Designing a minibinder against an ArnR1-like winged helix domain

The target is an ArnR1-like winged helix-turn-helix domain-containing protein from a Candidatus Bathyarchaeota archaeon: MRRSRLEIIRGILETARRGATKTQIVYKSNLNFKLADECLARLLKAGYITVHQGNDGRAQFSTTEKGMSFLIELTRLAKAVDEIMNLEEEDKPVEPVSKLGKSY

The starting design is a 76-residue minibinder: DEEEEEVLEILLALRRLLRLMPRLLRHLENLFLPSEDGDDGEGDDDIRQIRSIRNTLRSRYRRFLRRYLRRRRRRR

The two are predicted to dock like this:
């Protein structure tokens, strides 16, 4: 469950909202360093996070406005899908986004 | 009338979600498809499941839209 790339990306974006080092991202997202490096590189290239050298010399990753918009949209989609699917129909499609919004 | 207003609110919410879906999927595809370092290919599974949700939302949007338009035509 925490192994999906989408869950990993969401966790990184959330952790880096306030600024985070790679080590903090690895710990909070429960990743190995190799996977974390790959995800961070993808997020940097796509413009969802930025990197800045902090006062202690360590890289600080910060979620950009684009990354925040993406995180917020994912969360809203998961909530809206639950509500809309339950309003007038009892179809219960596969809901990976709901799983991701409910990662425990 | 009250049911029409409720259906319209649902349609507007569905339309807003559907307008966001192409942009969201494009971002997901850009993030997950260029590299396949995940052993299980779970990025591909996530994208397929998001597409499935989009298809369900489209189906519900079409269903509500048809009923809404038929009710309006009958009232004219």
């Amino acid at each position: 469950m925490r192994r999906s790339r989408l869950e990993i990306i969401r966790g990184i974006l959330e952790t880096a909202r306030r600024g985070a080092t790679k080590t903090q991202i690895v710990y909070k997202s429960n990743l190995n360093f190799k996977l974390a490096d790959e995800c961070l590189a993808r997020l940097l290239k796509a413009g969802y996070i930025t990197v800045h050298q902090g006062n202690d010399g360590r890289a600080q990753f910060s979620t950009t406005e684009k990354g925040m918009s993406f995180l917020i949209e994912l969360t809203r989609l998961a909530k809206a899908v639950d509500e809309i699917m339950n309003l007038e129909e009892e179809d219960k499609p596969v809901e990976p986004v709901s799983k991701l919004g409910k990662s425990y | 009338d009250e049911e029409e207003e409720e259906v319209l609110e649902i349609l507007l919410a569905l339309r807003r979600l559907l307008r966001l879906m192409p942009r969201l999927l494009r971002h997901l595809e850009n993030l997950f498809l260029p590299s396949e370092d995940g052993d299980d290919g779970e990025g591909d599974d996530d994208i397929r499941q998001i597409r499935s949700i989009r298809n369900t939302l489209r189906s519900r949007y079409r269903r509500f839209l048809r009923r809404y338009l038929r009710r309006r035509r009958r009232r004219r």

The binder has two helices joined by a loop. Its first helix lies along the target's helical stretch from Phe70 to Leu87 and ends near target Ile9, Arg42, Leu43 and Tyr48. Its second helix touches target Leu6, Val81 and Met85. Every structure and outcome here comes from a computer model of the interface, and none from an experiment. Each round makes one mutation in the best design so far and is judged against that design.

1. Problem: Binder Leu31, late in the first helix, rests against target Arg42, Leu43, Tyr48 and Phe70, with a backbone hydrogen bond to Arg42. What does Leu31Ile do? Solution: Predicted binding is about the same, so leucine stays. Isoleucine keeps those contacts and adds target Ile9. This mostly hydrophobic pocket seems to accept either shape.

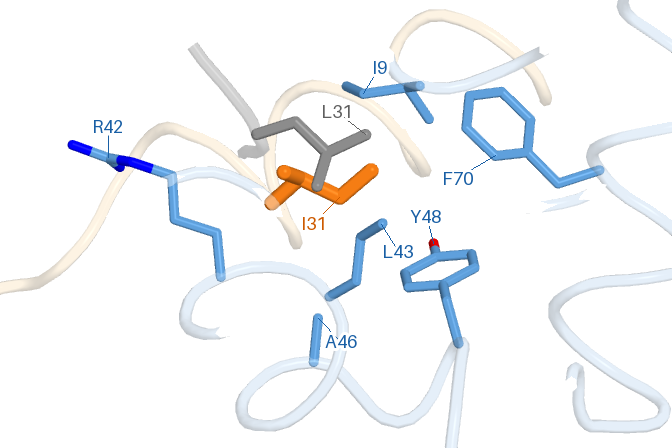
Leu31Ile among target Ile9, Arg42, Leu43, Tyr48 and Phe70, with the old side chain gray, the new one orange and target residues blue. Only one of the repeated predictions is pictured each time, with dashes for its possible hydrogen bonds; the text goes by what most predictions agree on, which may be fewer bonds.

2. Problem: Binder Asp39, in the loop, has no lasting contact with the target. How does Asp39Pro fare? Solution: The model sees little difference, and the mutation is set aside. Proline makes no lasting contact either. It restricts the backbone, but the loop apparently accommodates that.

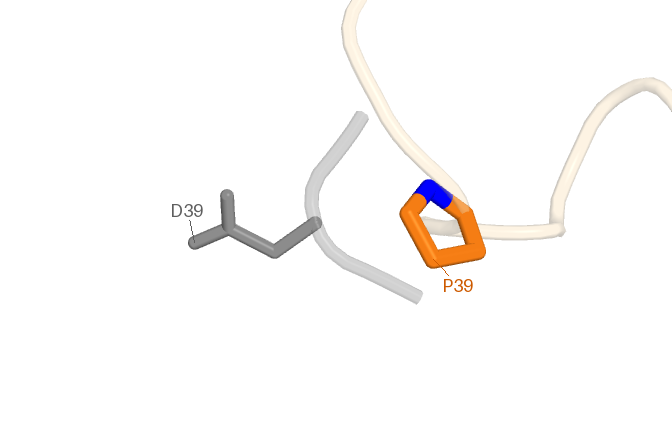
Asp39Pro, with the old binder laid onto the new pose and no target residue near enough to draw.

3. Problem: Binder Phe64, in the second helix, has no steady partner on the target. What follows from Phe64Lys? Solution: Predicted binding holds level, and phenylalanine remains. The pose shifts and lysine leans against target Glu88, though without a salt bridge. Binder Leu31 loses its backbone hydrogen bond to target Arg42 while binder His27 gains one to target Tyr48, so gains and losses may cancel.

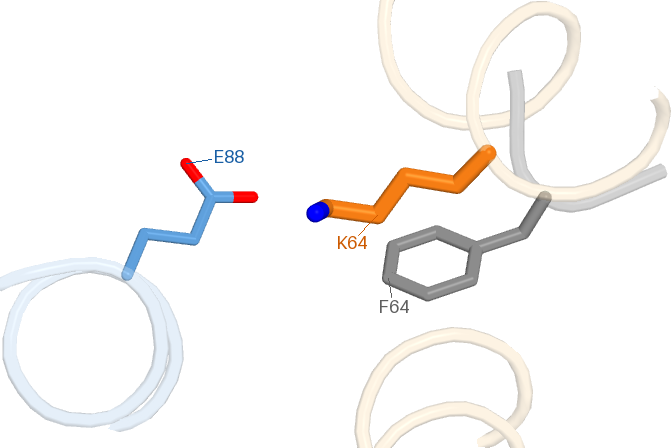
Phe64Lys beside target Glu88.

4. Problem: Binder Leu31 sits among target Arg42, Leu43, Tyr48 and Phe70. What is the effect of Leu31Gln? Solution: The variant is predicted to bind more weakly and is dropped. The model cannot place it reliably, so there are no new contacts to read. A polar amide is probably a poor match for a pocket that takes leucine or isoleucine.

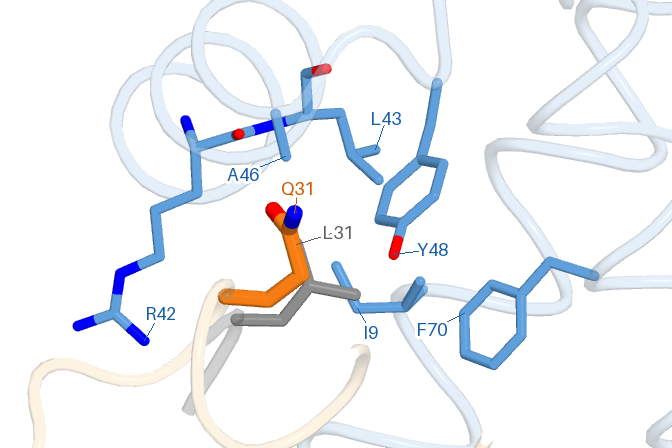
Leu31Gln laid onto the earlier pose, among target Ile9, Arg42, Leu43, Tyr48 and Phe70.

5. Problem: Binder Ser35, in the loop, only grazes target Arg5 and Arg42. Does Ser35Asp change anything? Solution: The prediction hardly moves, and serine is retained. Aspartate forms a salt bridge with target Lys45, while binder Thr56 loses touch with target Met85. Charge pairs on flexible loops compete with water, which may be why this one adds so little.

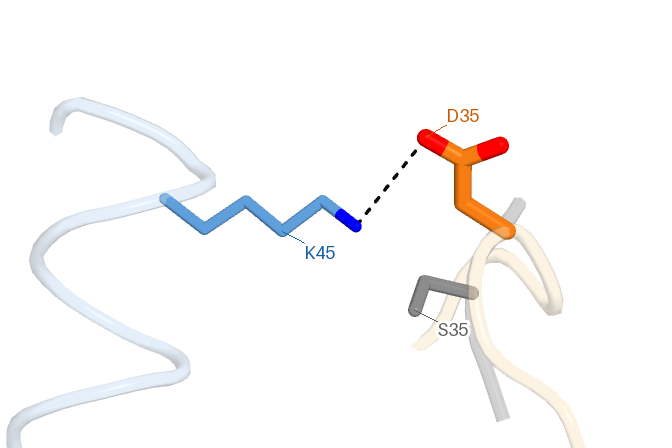
Ser35Asp near target Lys45, with the old binder laid onto the new pose.

6. Problem: Binder Asp46, in the second helix, touches target Leu6 and hydrogen bonds to its backbone. What happens with Asp46Phe? Solution: Weaker binding is predicted, so aspartate stays. No dependable pose emerges. A phenyl ring cannot replace the hydrogen bond, and its bulk may crowd the target's backbone.

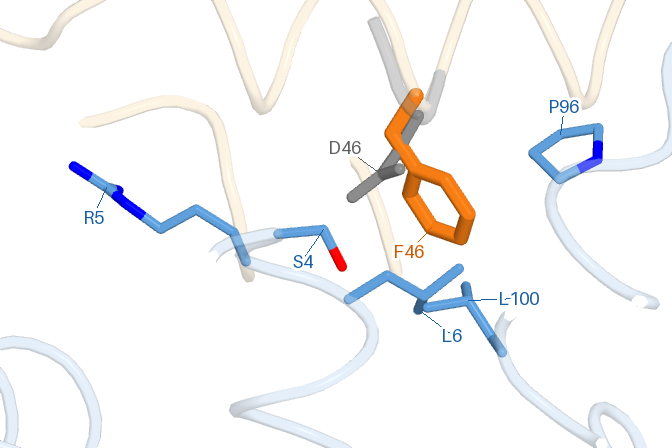
Asp46Phe laid onto the earlier pose, near target Ser4, Arg5 and Leu6.

7. Problem: Binder Glu6, early in the first helix, makes no steady contact with the target. What comes of Glu6Leu? Solution: This design is predicted to bind more tightly and becomes the best design so far. The pose shifts, and leucine lies against target Leu87, Glu90 and Asp91. Binder Glu9, Ile10 and Ala13 gain contacts along the same target helix, while binder Met21 and Leu24 lose some farther along. Removing a negative charge near acidic residues and adding hydrophobic surface probably lets this end settle closer.

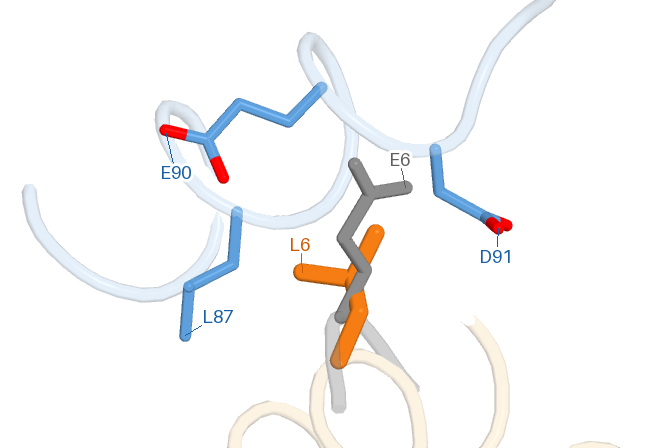
Glu6Leu against target Leu87, Glu90 and Asp91, with the old binder laid onto the new pose.

8. Problem: In the updated design, binder Asn30, in the first helix, touches and hydrogen bonds to target Tyr48. What does Asn30Asp bring? Solution: Predicted binding is essentially unchanged, and the mutation is not adopted. Aspartate preserves the hydrogen bond and adds a salt bridge to target Lys66. Either small polar residue seems to serve.

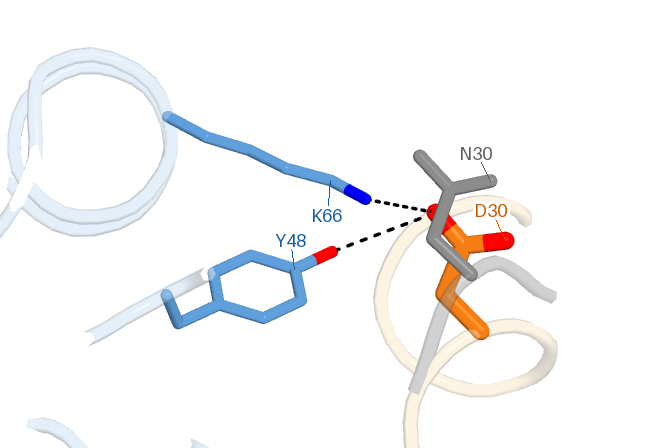
Asn30Asp with target Tyr48 and Lys66.

9. Problem: Binder Asn30 has its hydrogen bond to target Tyr48. How does Asn30Phe compare? Solution: It is predicted to bind far more weakly and is discarded. Its placement on the target is uncertain. Phenylalanine is larger than asparagine or aspartate and cannot make the hydrogen bond they share, and either difference could be responsible.

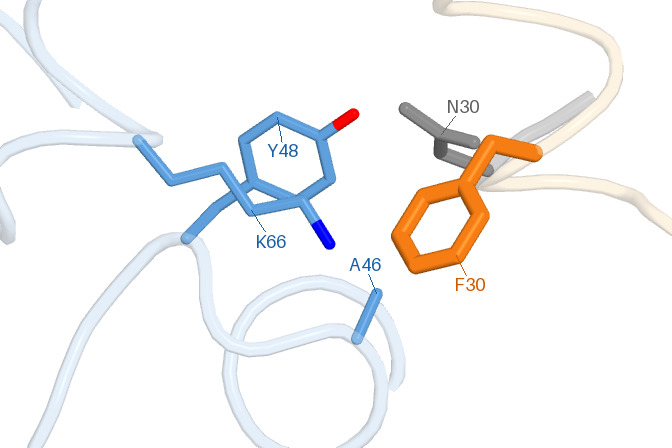
Asn30Phe laid onto the earlier pose, near target Ala46, Tyr48 and Lys66.

10. Problem: Binder Leu31 still nestles against target Arg42, Leu43, Tyr48 and Phe70. What about Leu31Lys? Solution: Much weaker binding is expected, and leucine keeps its place. The model finds no convincing arrangement. Lysine would bring a positive charge into a hydrophobic pocket bordered by target Arg42, which fits with the earlier loss from glutamine.

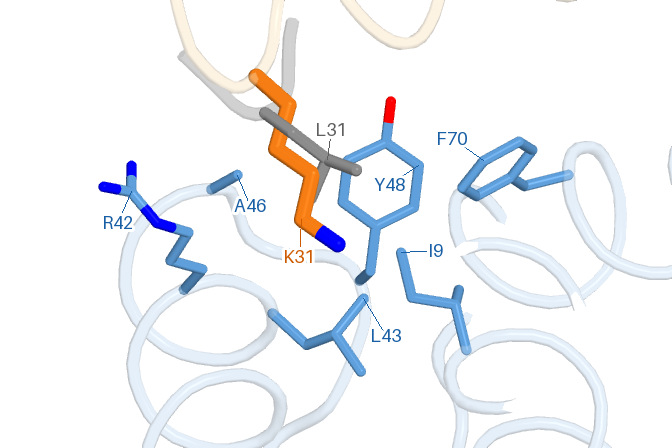
Leu31Lys laid onto the earlier pose, among target Ile9, Arg42, Leu43, Tyr48 and Phe70.

11. Problem: Binder Glu42, at the start of the second helix, forms a salt bridge with target Arg5. What does Glu42Pro do? Solution: The two designs come out about even in the model, so glutamate stays. Proline gives up the salt bridge but still touches Arg5. Helices often tolerate proline in their first turn, and this charge pair appears dispensable.

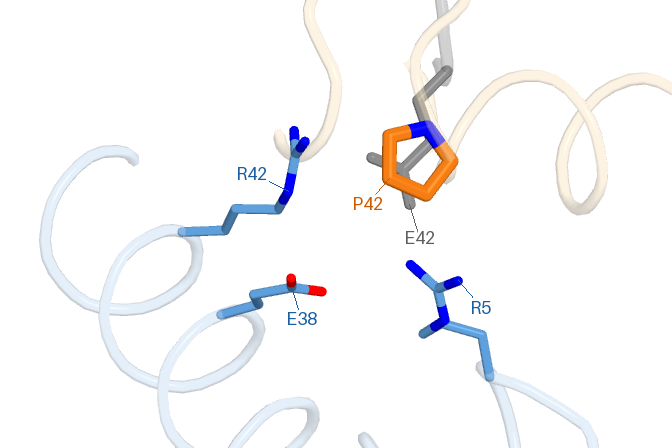
Glu42Pro near target Arg5, Glu38 and Arg42.

12. Problem: Binder Ala13, in the first helix, sits against target Glu83 and Ile84. What is the result of Ala13Asn? Solution: The variant is predicted to bind more weakly and is not kept. It has no trustworthy pose. The helices may run too close here for a larger polar group, and asparagine also favors a helix less than alanine does.

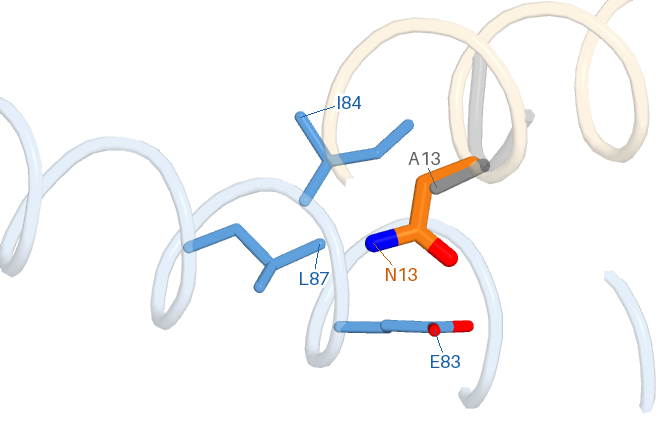
Ala13Asn laid onto the earlier pose, near target Glu83, Ile84 and Leu87.

13. Problem: Binder Leu24, in the first helix, now touches target Leu6. How does Leu24Phe fare? Solution: Predicted binding falls sharply, so leucine remains. The model is unsure where this variant sits. Both side chains are hydrophobic, so the likelier trouble is the size and rigidity of the ring.

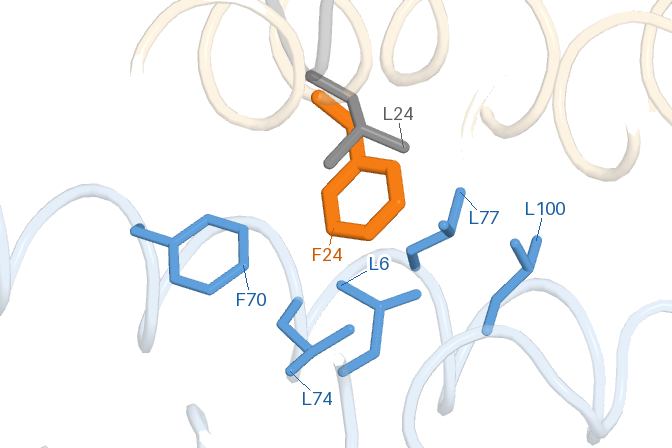
Leu24Phe among target Leu6, Phe70, Leu74 and Leu77.

14. Problem: Binder Leu14, in the first helix, lies against target Ile84. What follows from Leu14Phe? Solution: The model expects it to bind more weakly, and it is dropped. Without a reliable pose, the contacts offer no explanation. One possibility is that the ring brings a nonpolar edge up to the charge of target Glu88.

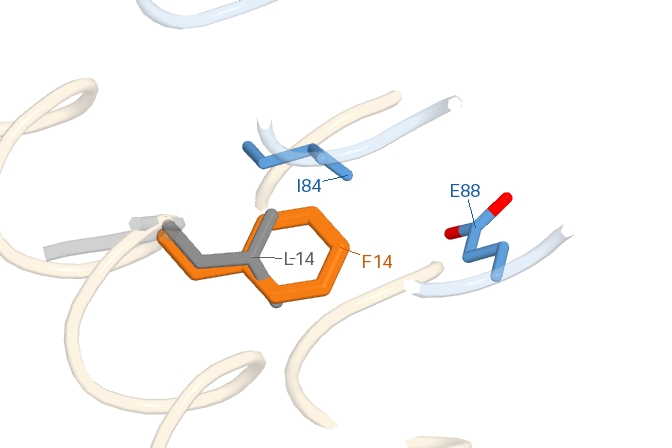
Leu14Phe near target Ile84 and Glu88.

15. Problem: Binder Leu24 rests on target Leu6. What happens with Leu24Tyr? Solution: This variant is predicted to bind far more weakly and is rejected. No settled pose appears. Phenylalanine and tyrosine both fare badly here, which suggests the space is too tight for an aromatic ring, with or without a hydroxyl.

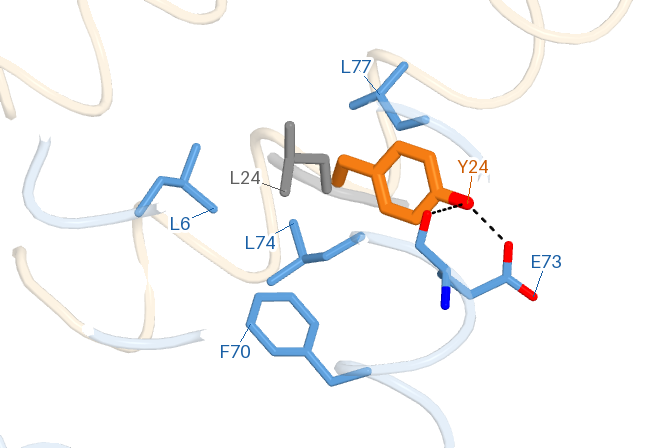
Leu24Tyr among target Leu6, Phe70, Glu73, Leu74 and Leu77.

16. Problem: Binder Leu14 contacts target Ile84. What happens with Leu14Tyr? Solution: Tighter binding is predicted, and tyrosine joins Glu6Leu in the best design so far. The ring keeps the contact with Ile84 and reaches target Glu88, to which the tyrosine hydrogen bonds, although binder Leu6 slips off target Leu87. Phenylalanine differs only in lacking the hydroxyl, so that group probably makes the ring worthwhile.

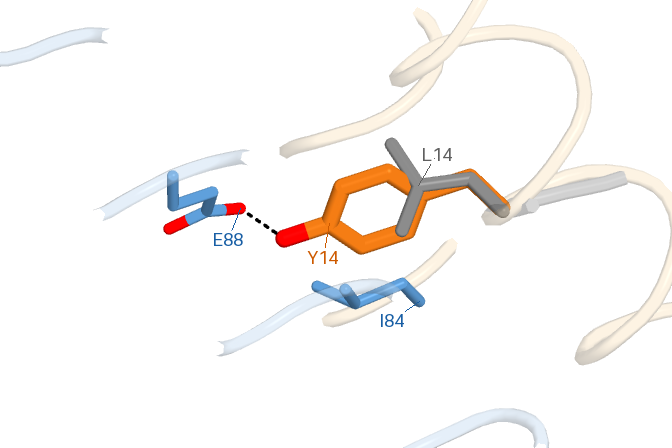
Leu14Tyr with target Ile84 and Glu88.

17. Problem: Binder Ala13 faces target Glu83 and Ile84 and touches both. What does Ala13Gly do? Solution: There is no clear change in predicted binding, and alanine stays. Glycine only brushes Ile84, but binder Leu6 regains target Leu87 and binder Leu20 meets target Leu77. Since glycine is also a poor helix former, size or polarity now seems the better explanation for the loss with asparagine.

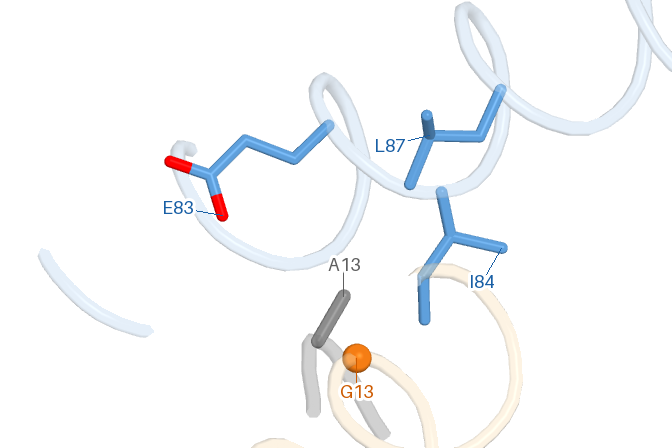
Ala13Gly near target Glu83, Ile84 and Leu87.

18. Problem: Binder His27, in the first helix, lies against target Tyr48 and Phe70 and makes side-chain and backbone hydrogen bonds with Tyr48. How does His27Asn compare? Solution: It is predicted to bind more weakly, so histidine is retained. Asparagine still touches Phe70 and hydrogen bonds to target Glu73, but it loses Tyr48 altogether. Binder Asp46 also loses its salt bridge to target Arg5. Histidine's ring probably spans the aromatic pair in a way the smaller amide cannot.

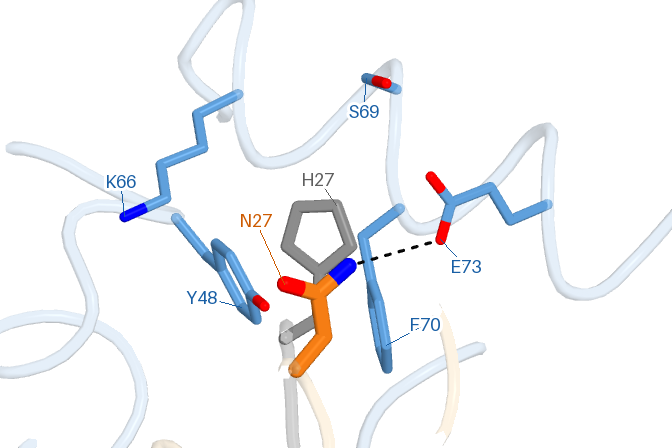
His27Asn near target Tyr48, Lys66, Phe70 and Glu73.

19. Problem: Binder Asp46 now touches target Arg5 and forms a salt bridge with it. What comes of Asp46Gln? Solution: The design is predicted to bind more tightly, and the mutation is carried forward. Glutamine hydrogen bonds to target Ser4 and the backbone of target Arg5 and Leu6, and it touches Leu6. Binder Leu24 also regains target Phe70. The longer amide, able to donate and accept hydrogen bonds, seems to suit this exposed backbone better than aspartate, and offers bonds that phenylalanine cannot.

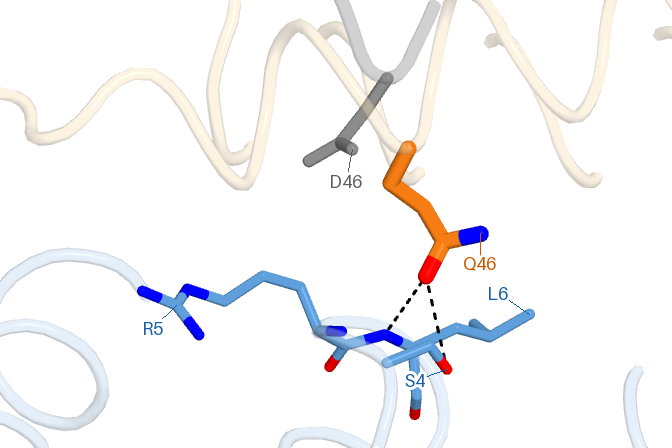
Asp46Gln with target Ser4, Arg5 and Leu6.

The best design overall carries Glu6Leu, Leu14Tyr and Asp46Gln. It is predicted to bind far more tightly than the starting design, and the model is confident of its interface.

Its sequence is: DEEEELVLEILLAYRRLLRLMPRLLRHLENLFLPSEDGDDGEGDDQIRQIRSIRNTLRSRYRRFLRRYLRRRRRRR

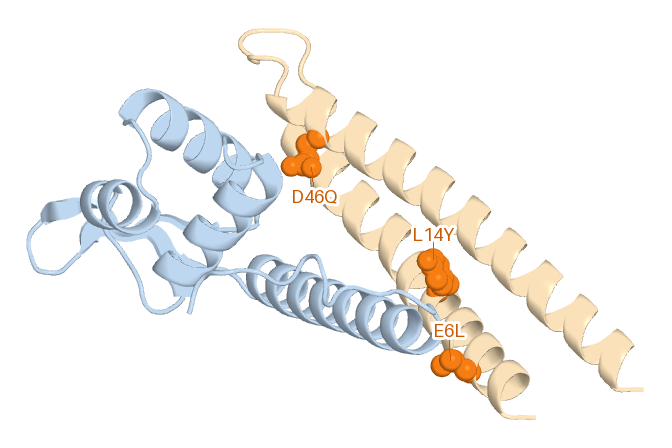
The final complex, with the target pale blue, the binder pale orange and the side chains that differ from the start as orange spheres.

What does this target want from a binder? The predictions favor a long helix with a largely hydrophobic face along target Phe70 to Asp91. At one end, they favor leucine over glutamate at binder position 6, near target Glu90 and Asp91. Position 13 does best with a small residue, and position 14 with a tyrosine that covers target Ile84 and hydrogen bonds to Glu88. Binder Ile10, Leu17 and Leu20 fill out this face in the final model, though no round tests them.

Farther along, the predictions favor leucine at binder position 24, histidine at 27 against target Tyr48 and Phe70, and asparagine or aspartate at 30 to hydrogen bond with Tyr48. Leucine or isoleucine suits 31, in the pocket by target Leu43. On the second helix, they favor glutamine at 46, bonding to target Ser4 and the backbone just after it.

They argue against aromatic rings at binder position 24, phenylalanine at 14, 30 or 46, asparagine at 13 or 27, and polar or charged residues at 31. Adding a salt bridge at 30 or 35, or removing the one at 42, makes little predicted difference, so close fit and well-placed hydrogen bonds appear to count for more than charge pairs at the rim.